# Mutating a nanobody against a Streptomyces DUF2690 protein

An arginine on a loop of the target meets both CDR1 and CDR3 of the starting nanobody, in a site otherwise rich in aromatic rings and further arginines. The target is a DUF2690 domain-containing protein from an unclassified Streptomyces, possibly just one domain of it.

Target sequence: VAVSRWVMVSGRGAQRIASGLRPDTITQRETATGAWVELRHSRICGTTWARMWGGRIGDRIEFVVPGRAGSAHAAEVGNAVEADTYVYTMMAVTAPGTAVRACFLPAGTDTGKRECFDGRVT

Starting nanobody: QVQLVETGGGLVQAGGSLRLSCATSGFTIRDYLVGWYRQAPGKERELVASIFTNGSIRYADSVKGRFTISRDNAKNTISLEMNSLKPDDTAVYYCNIHDDEYGGEDNWGQGTQVTVSS

In silico complex, binder last:
Amino acid sequence: VAVSRWVMVSGRGAQRIASGLRPDTITQRETATGAWVELRHSRICGTTWARMWGGRIGDRIEFVVPGRAGSAHAAEVGNAVEADTYVYTMMAVTAPGTAVRACFLPAGTDTGKRECFDGRVT
Amino acid sequence: QVQLVETGGGLVQAGGSLRLSCATSGFTIRDYLVGWYRQAPGKERELVASIFTNGSIRYADSVKGRFTISRDNAKNTISLEMNSLKPDDTAVYYCNIHDDEYGGEDNWGQGTQVTVSS
């Protein structure tokens, strides 16, 4: 996996599943190239990130908390295996009410328009 | 405990059809990325088809138009309808559930053999 992740585990993986408090999707968008990008939030961890699927090798996503210096995280589809599953940015700590943004940046010399959308942590 | 059991494999002539089924327990499959992979002798395991949590479906180019993936959330089953089978589809087929939480992992079944004779 090309994406670096901060992993919040309060013990074991079984705790994540047993809690019933799985991450939720704040919002999602299909891009012009057919990839999907989501803003995801974990209430247990108090964190938010972006993920994508259906991308091509070289497609990128960015996550940012607008107005917070140093908050930008990016991830890229690095190979065919990653193109077949989710690709994730690193997480940011976000309180309820925080505005967050995800952007999609299509690969290579066929650069299409950067596509951004906003959400708000609940 | 999480368990995935594939059934429905077998020998079929080229042009024929098969339906694979994956019985799952220990998951609410609606909440996970689910899919079918296959591995032919001497080759790496490759994606055949998957369903993402929002219902979006991805197919390998080699099976588009011939295979259909579906899930039944009430029965916790994942299915693969395979039509117009070709000898190149011969492989062991594996059901997969990908835990999409941070730090998650893939869960695999034991596989079911599909053999397509010419």

Numbering runs sequentially along each chain and follows no antibody scheme. However plausible they look, the structures and binding effects here are all computed, and none is measured.

## Round 1: S56→F

S56, in the binder's CDR2, only grazes the target's W36 and W53. Compared with the starting design, the predicted binding outcome for S56→F is a large gain, and the mutation is carried forward.

F56 lies against both tryptophans and target G54, probably covering aromatic surface that serine leaves exposed. The pose also shifts, with binder D100 trading salt bridges to R22 and R40 for contact with Y88, so the benefit may not be purely local.

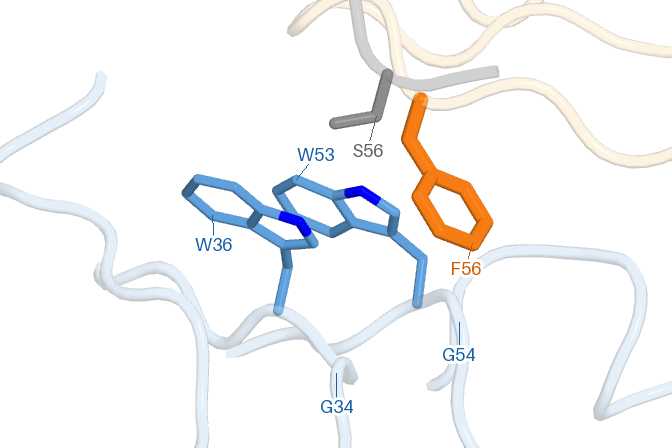
S56→F, with the old side chain in gray, the new one in orange, and target G34, W36, W53 and G54 in blue. Here and below, any dashes link polar atoms that lie close in one sampled model; the text goes by what most predictions agree on, which may be fewer bonds.

## Round 2: H98→Q

H98, in CDR3, makes glancing contact with target T85. Predicted affinity goes down with H98→Q, so histidine stays.

Glutamine touches T85 just as lightly. Elsewhere, binder F27 picks up target I17 while D100 loses its hydrogen bond to target Y88. The local contacts do not explain the decline.

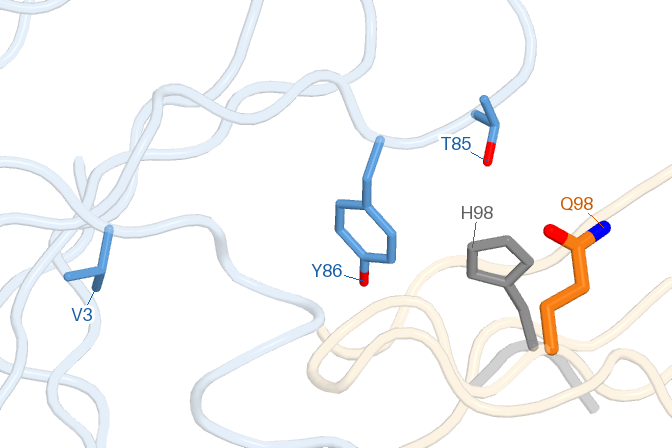
H98→Q beside target V3, T85 and Y86.

## Round 3: E101→T

E101, in CDR3, forms salt bridges with target R22, R40 and R51, rests against P23, W49 and Y88, and hydrogen-bonds to W49. Owing to E101→T, the modelled complex strengthens, and this becomes the best design so far.

Threonine merely brushes P23 and Y88, but the pose moves. Binder D100 regains its salt bridge to R40 and adds a backbone hydrogen bond to it, and H98 settles against target Y86, although binder L33 and T53 lose contacts. Perhaps the adjacent acids compete for the same arginines, and removing one lets the other seat better.

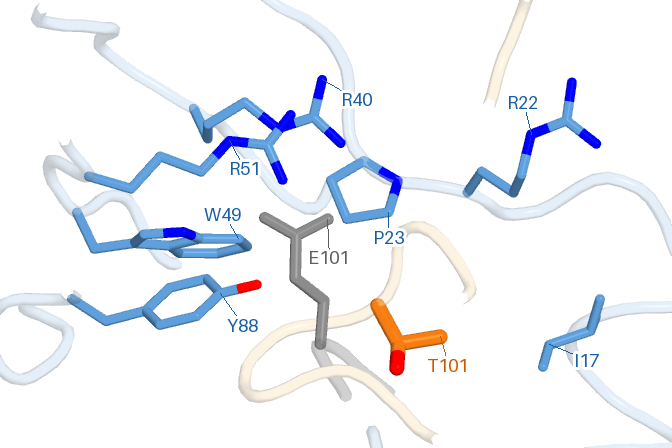
E101→T among target R22, P23, R40, W49, R51 and Y88.

## Round 4: T101→I

The newly installed T101 sits at the fringe of target P23 and Y88. The predicted effect of T101→I on binding is neutral, and threonine is retained.

Isoleucine skims the same residues along with R16, and binder Y102 loses touch with target W6. Neither side chain appears buried enough here for extra hydrophobic bulk to pay.

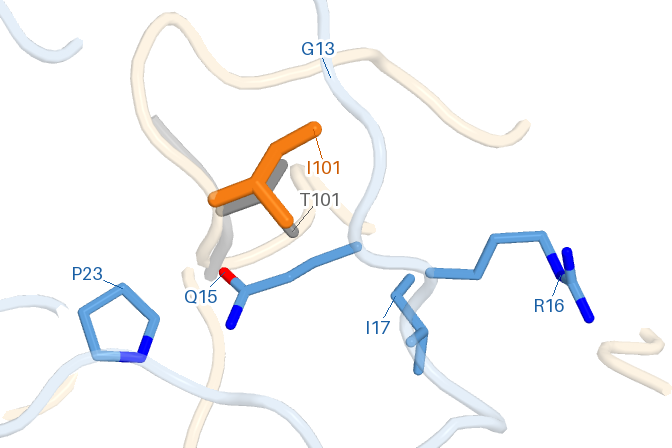
T101→I with target G13, Q15, R16, I17 and P23.

## Round 5: N54→A

N54, in CDR2, hydrogen-bonds to target Q28 and W53 and leans on the W53 ring. Relative to the best design so far, N54→A is expected to be highly detrimental to binding, and it is dropped.

The alanine variant cannot be placed reliably on the target, leaving no new contacts to inspect. A methyl group cannot replace the amide's hydrogen bonds, which may help locate CDR2.

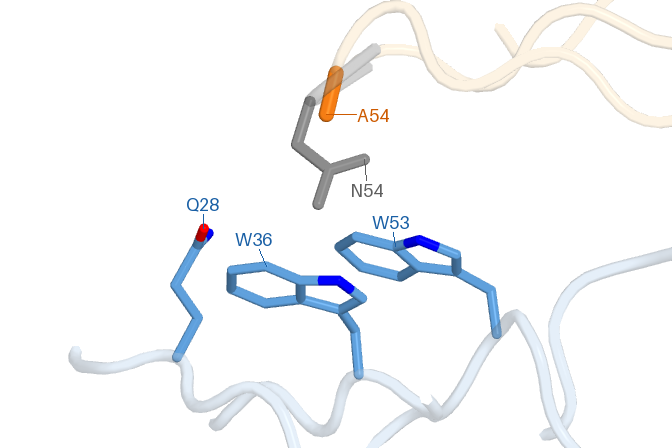
N54→A near target Q28, W36 and W53.

## Round 6: G104→V

G104, in CDR3, is only just in contact with target Y88. The computed outcome for G104→V is a large loss in binding, so glycine remains.

Valine finds no lasting partner, and the hydrogen bond from the binder's D100 backbone to target R40 disappears. Glycine may permit a loop conformation that a β-branched residue resists.

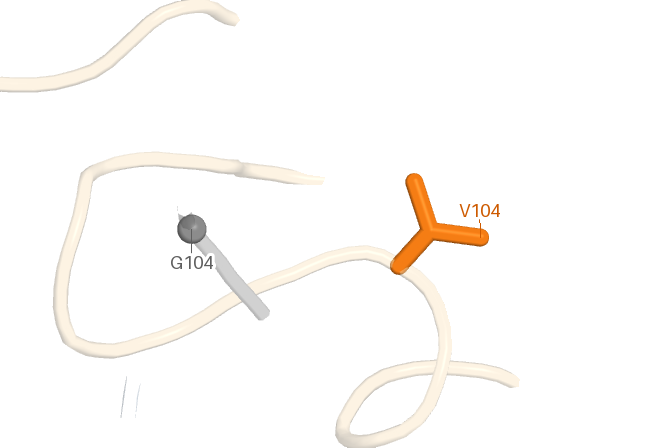
G104→V, with the old binder laid onto the new pose and no target residue near enough to draw.

## Round 7: I97→V

I97, at the base of CDR3, has no persistent contact with the target. Predicted affinity goes up with I97→V, which joins F56 and T101 in the best design so far.

Although smaller, valine now meets I17 on the target's helix. Binder T101 also gains contact with target L21, and E105 with G13. Trimming the side chain plausibly lets CDR3 settle closer to the helix.

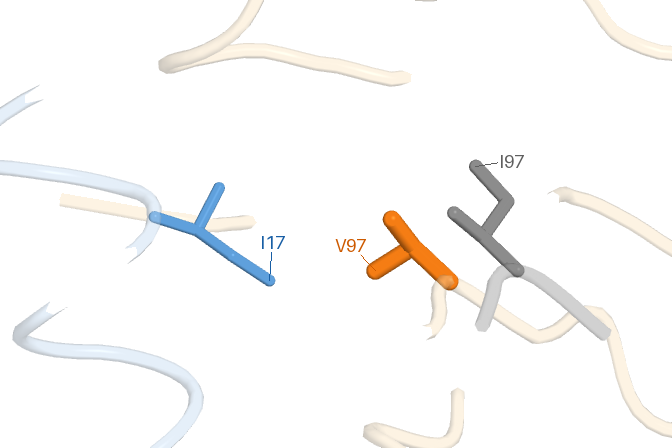
I97→V next to target I17.

## Round 8: E105→Q

E105, in CDR3, forms a salt bridge with target R16 and sits against G13, hydrogen-bonding to its backbone. With E105→Q, the modelled complex weakens sharply, and the mutation is set aside.

Glutamine only grazes target G11. Binder V2, V97 and D99 also lose contacts with A18, I17 and R16 respectively. Since the amide is nearly the size of the acid, the charge seems to be what secures this stretch to the helix.

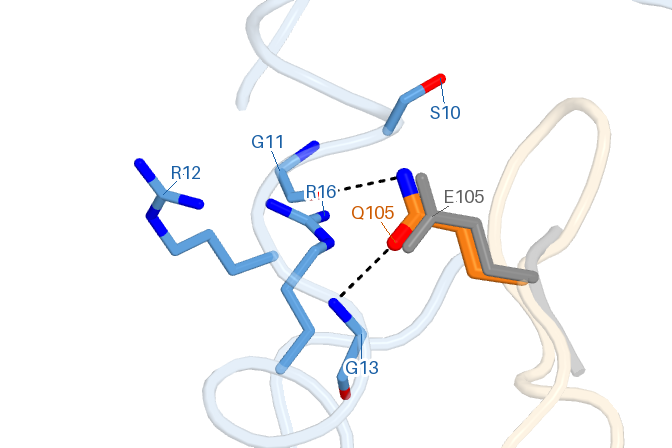
E105→Q alongside target G11, R12, G13 and R16.

## Round 9: Y32→F

Y32, in CDR1, packs against target I17 and R22. The predicted effect of Y32→F on binding is strongly detrimental, so tyrosine is kept.

Phenylalanine retains only a faint touch on R22, and binder V2, V97 and D99 lose packing along the helix. The hydroxyl has no evident hydrogen bond to the target, so its role is unclear; it might position the ring within the nanobody.

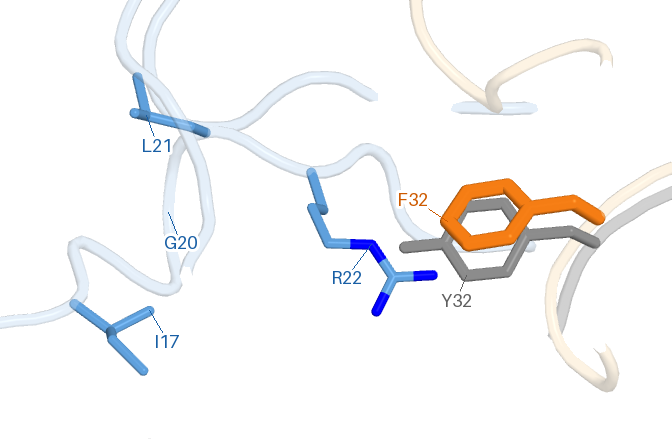
Y32→F with target I17, G20, L21 and R22.

## Round 10: Y102→M

Y102, in CDR3, nestles among target W49, Y88, T89 and M91 and hydrogen-bonds to the T89 backbone. Y102→M is expected to bind far less well than the best design so far and is not adopted.

Methionine holds no stable contact, and neighbouring D100 and T101 lose interactions with target R22, R40 and R16. A flexible chain is probably a poor substitute for a rigid ring with a polar tip.

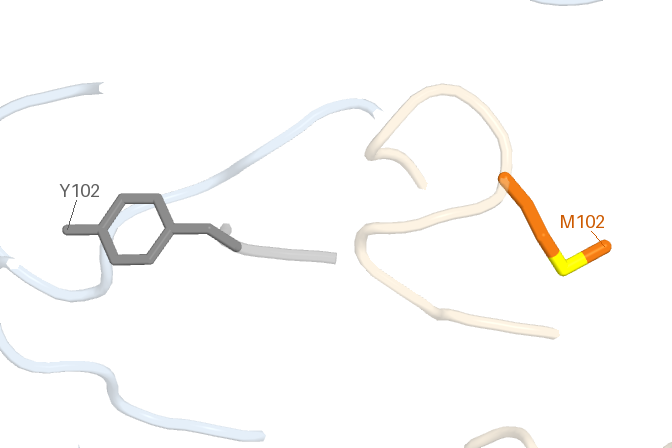
Y102→M, with the old binder overlaid on the new pose and no target residue within drawing range.

## Round 11: E105→R

This mutation reverses the charge of binder E105, the partner of target G13 and R16. The predicted binding outcome for E105→R is a heavy loss, and glutamate stays.

Arginine hydrogen-bonds to target Q15 in a shifted pose. Binder Y32 and H98 gain hydrogen bonds, but V2 and F27 lose their packing on the helix. Repulsion from R16 may contribute, though the glutamine result suggests that losing the carboxylate is damaging enough.

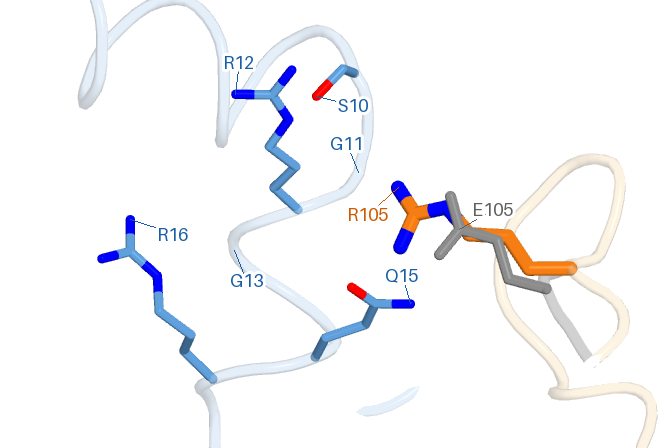
E105→R near target G11, R12, G13, Q15 and R16.

## Round 12: D99→Y

D99, in CDR3, also pairs with target R16, while lying against G13 and I17. Computed affinity falls steeply with D99→Y, so aspartate is retained.

Tyrosine keeps the packing but cannot form the salt bridge, and binder T101 loses its hydrogen bond to R16. New contacts from binder L33 and H98 apparently do not compensate. Again, negative charge near R16 seems to matter.

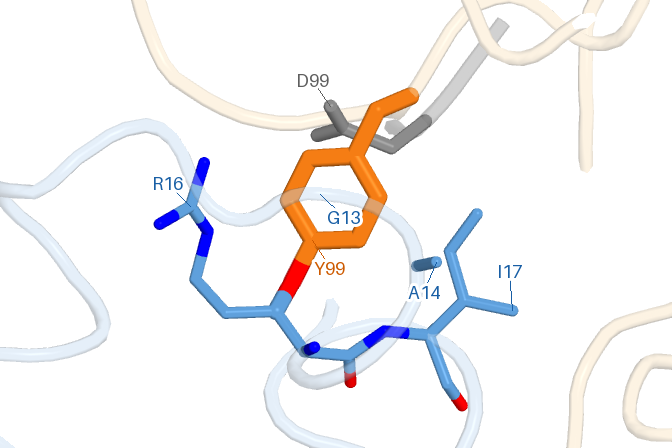
D99→Y beside target G13, A14, R16 and I17.

## Round 13: Y102→I

Here a branched aliphatic chain replaces binder Y102, whose ring contacts target W49, Y88, T89 and M91. Owing to Y102→I, the modelled complex is much weaker, and the design is left unchanged.

Isoleucine still reaches W49 and M91 but gives up Y88 and T89, including the backbone hydrogen bond. Binder D100 and T101 suffer as they do with methionine. Partial hydrophobic filling appears insufficient.

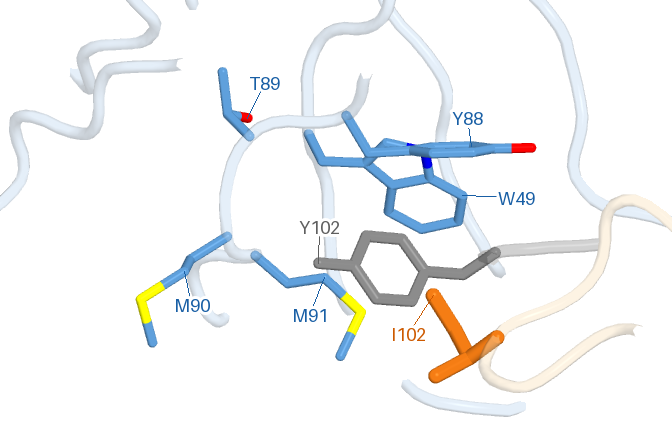
Y102→I among target W49, Y88, T89, M90 and M91.

## Round 14: D31→G

D31, in CDR1, engages the loop arginine, target R22, through a salt bridge, packing and a hydrogen bond from its own backbone. The predicted effect of D31→G on binding is detrimental, and aspartate stays.

Glycine preserves only the backbone bond, and binder T101 slips off target L21. That surviving bond may be why the penalty is smaller than for replacing D99 or E105.

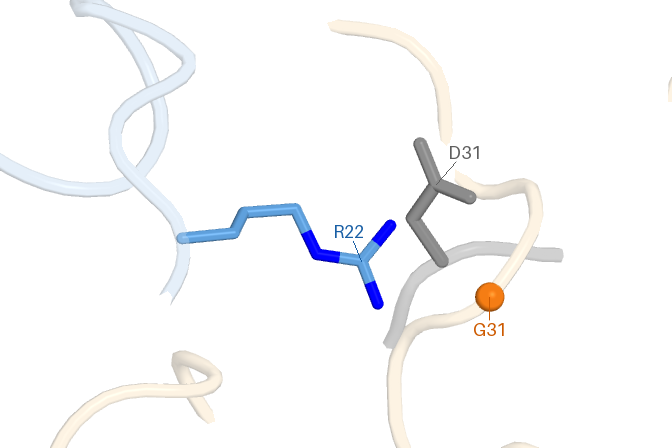
D31→G next to target R22.

## Round 15: R58→F

R58, in CDR2, lies along target A83 and D84, hydrogen-bonding to the backbone of the first and forming a salt bridge with the second. R58→F is expected to harm binding severely and is discarded.

No dependable binding orientation emerges. Phenylalanine offers neither a positive charge nor a hydrogen-bond donor, which presumably makes it a poor match for this acidic spot.

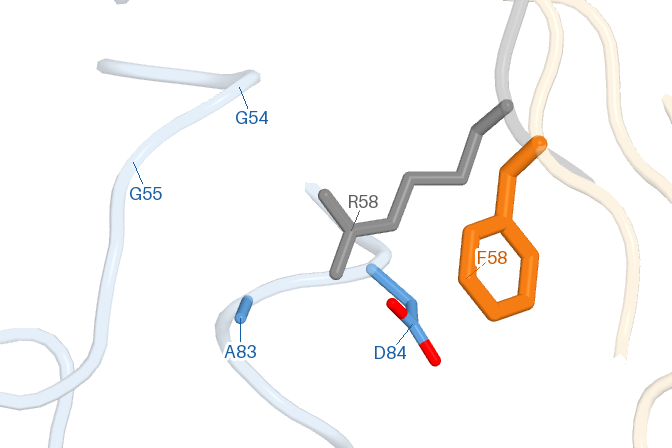
R58→F with target G54, G55, A83 and D84.

## Round 16: F52→D

F52, in CDR2, rests on target W53, T85 and Y86. Against the best design so far, the computed binding outcome for F52→D is a large loss, so phenylalanine remains.

This variant's position on the target is also too uncertain to interpret. The likely cost is the loss of ring packing, together with a charge placed against largely aromatic surface.

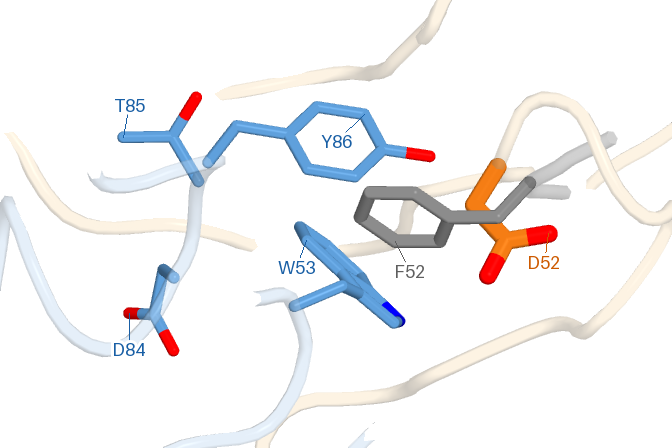
F52→D near target W53, D84, T85 and Y86.

## Round 17: Y102→L

Leucine now takes the place of binder Y102 in the niche formed by target W49, Y88, T89 and M91. Predicted affinity drops a long way with Y102→L, and tyrosine is kept.

The pose shifts, leaving leucine just brushing target R16. Binder L33 and T53 gain contacts with T85 and Y86, while V2, V97 and D99 lose contacts on the helix. Methionine, isoleucine and leucine all lack both ring and hydroxyl, so we cannot tell which matters more.

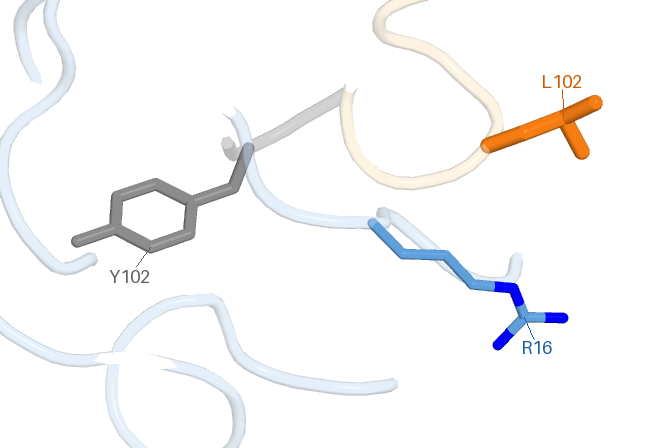
Y102→L and target R16, with the old binder superposed on the new pose.

## Round 18: F56→V

Binder F56, introduced in the first round, covers target W36, W53 and G54. With F56→V, the modelled complex weakens greatly, and phenylalanine stays.

Valine reaches only W53. Binder Y102 gains target M90, but D31 loses its backbone bond to R22 and R58 its packing on D84. Taken with the original serine, this suggests that the position needs enough reach to span both tryptophans.

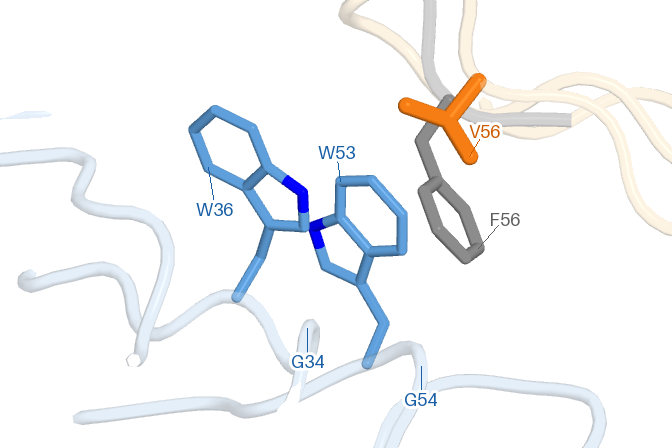
F56→V beside target G34, W36, W53 and G54.

## The resulting design: S56→F, I97→V and E101→T

The best design overall is the one from round 7. It is predicted to bind far better than the starting nanobody, and its interface is modelled with confidence.

Final nanobody: QVQLVETGGGLVQAGGSLRLSCATSGFTIRDYLVGWYRQAPGKERELVASIFTNGFIRYADSVKGRFTISRDNAKNTISLEMNSLKPDDTAVYYCNVHDDTYGGEDNWGQGTQVTVSS

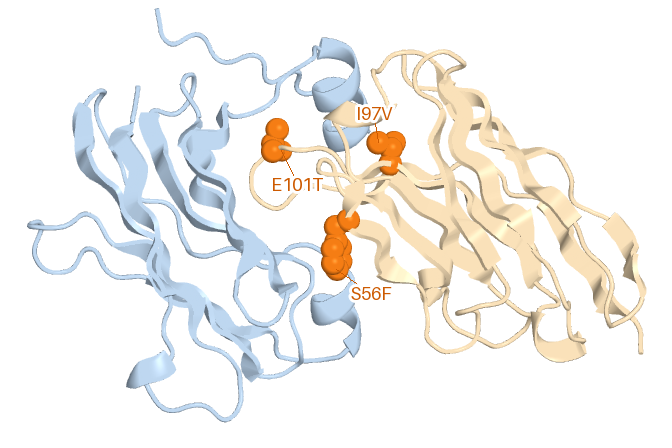
The whole final complex, with the target in pale blue, the binder in pale orange, and the side chains from S56→F, I97→V and E101→T as orange spheres.

## What this target wants from a binder

The predictions favor aromatic side chains on the target's aromatic patches: binder F52 and F56 around W53, and Y102 between W49, Y88 and M91, within hydrogen-bonding reach of the T89 backbone. In CDR2 they also favor an amide at 54, near target Q28, and an arginine at 58 facing D84.

Acids are favored at particular places, with binder D99 and E105 on target R16 and D31 on R22. D100 pairs with R22, R40 and R51 in the final model, though no mutation tests it. Beside it, at 101, uncharged threonine or isoleucine is preferred to another acid. Valine at 97 and tyrosine at 32 suit target I17, while H98 and G104 seem worth preserving, possibly for the shape of CDR3.

On these predictions, the things to avoid are removing the acids that face R16, replacing interface rings with smaller or aliphatic side chains, stripping the polar groups from positions 32, 54 or 58, and putting a branched residue at 104.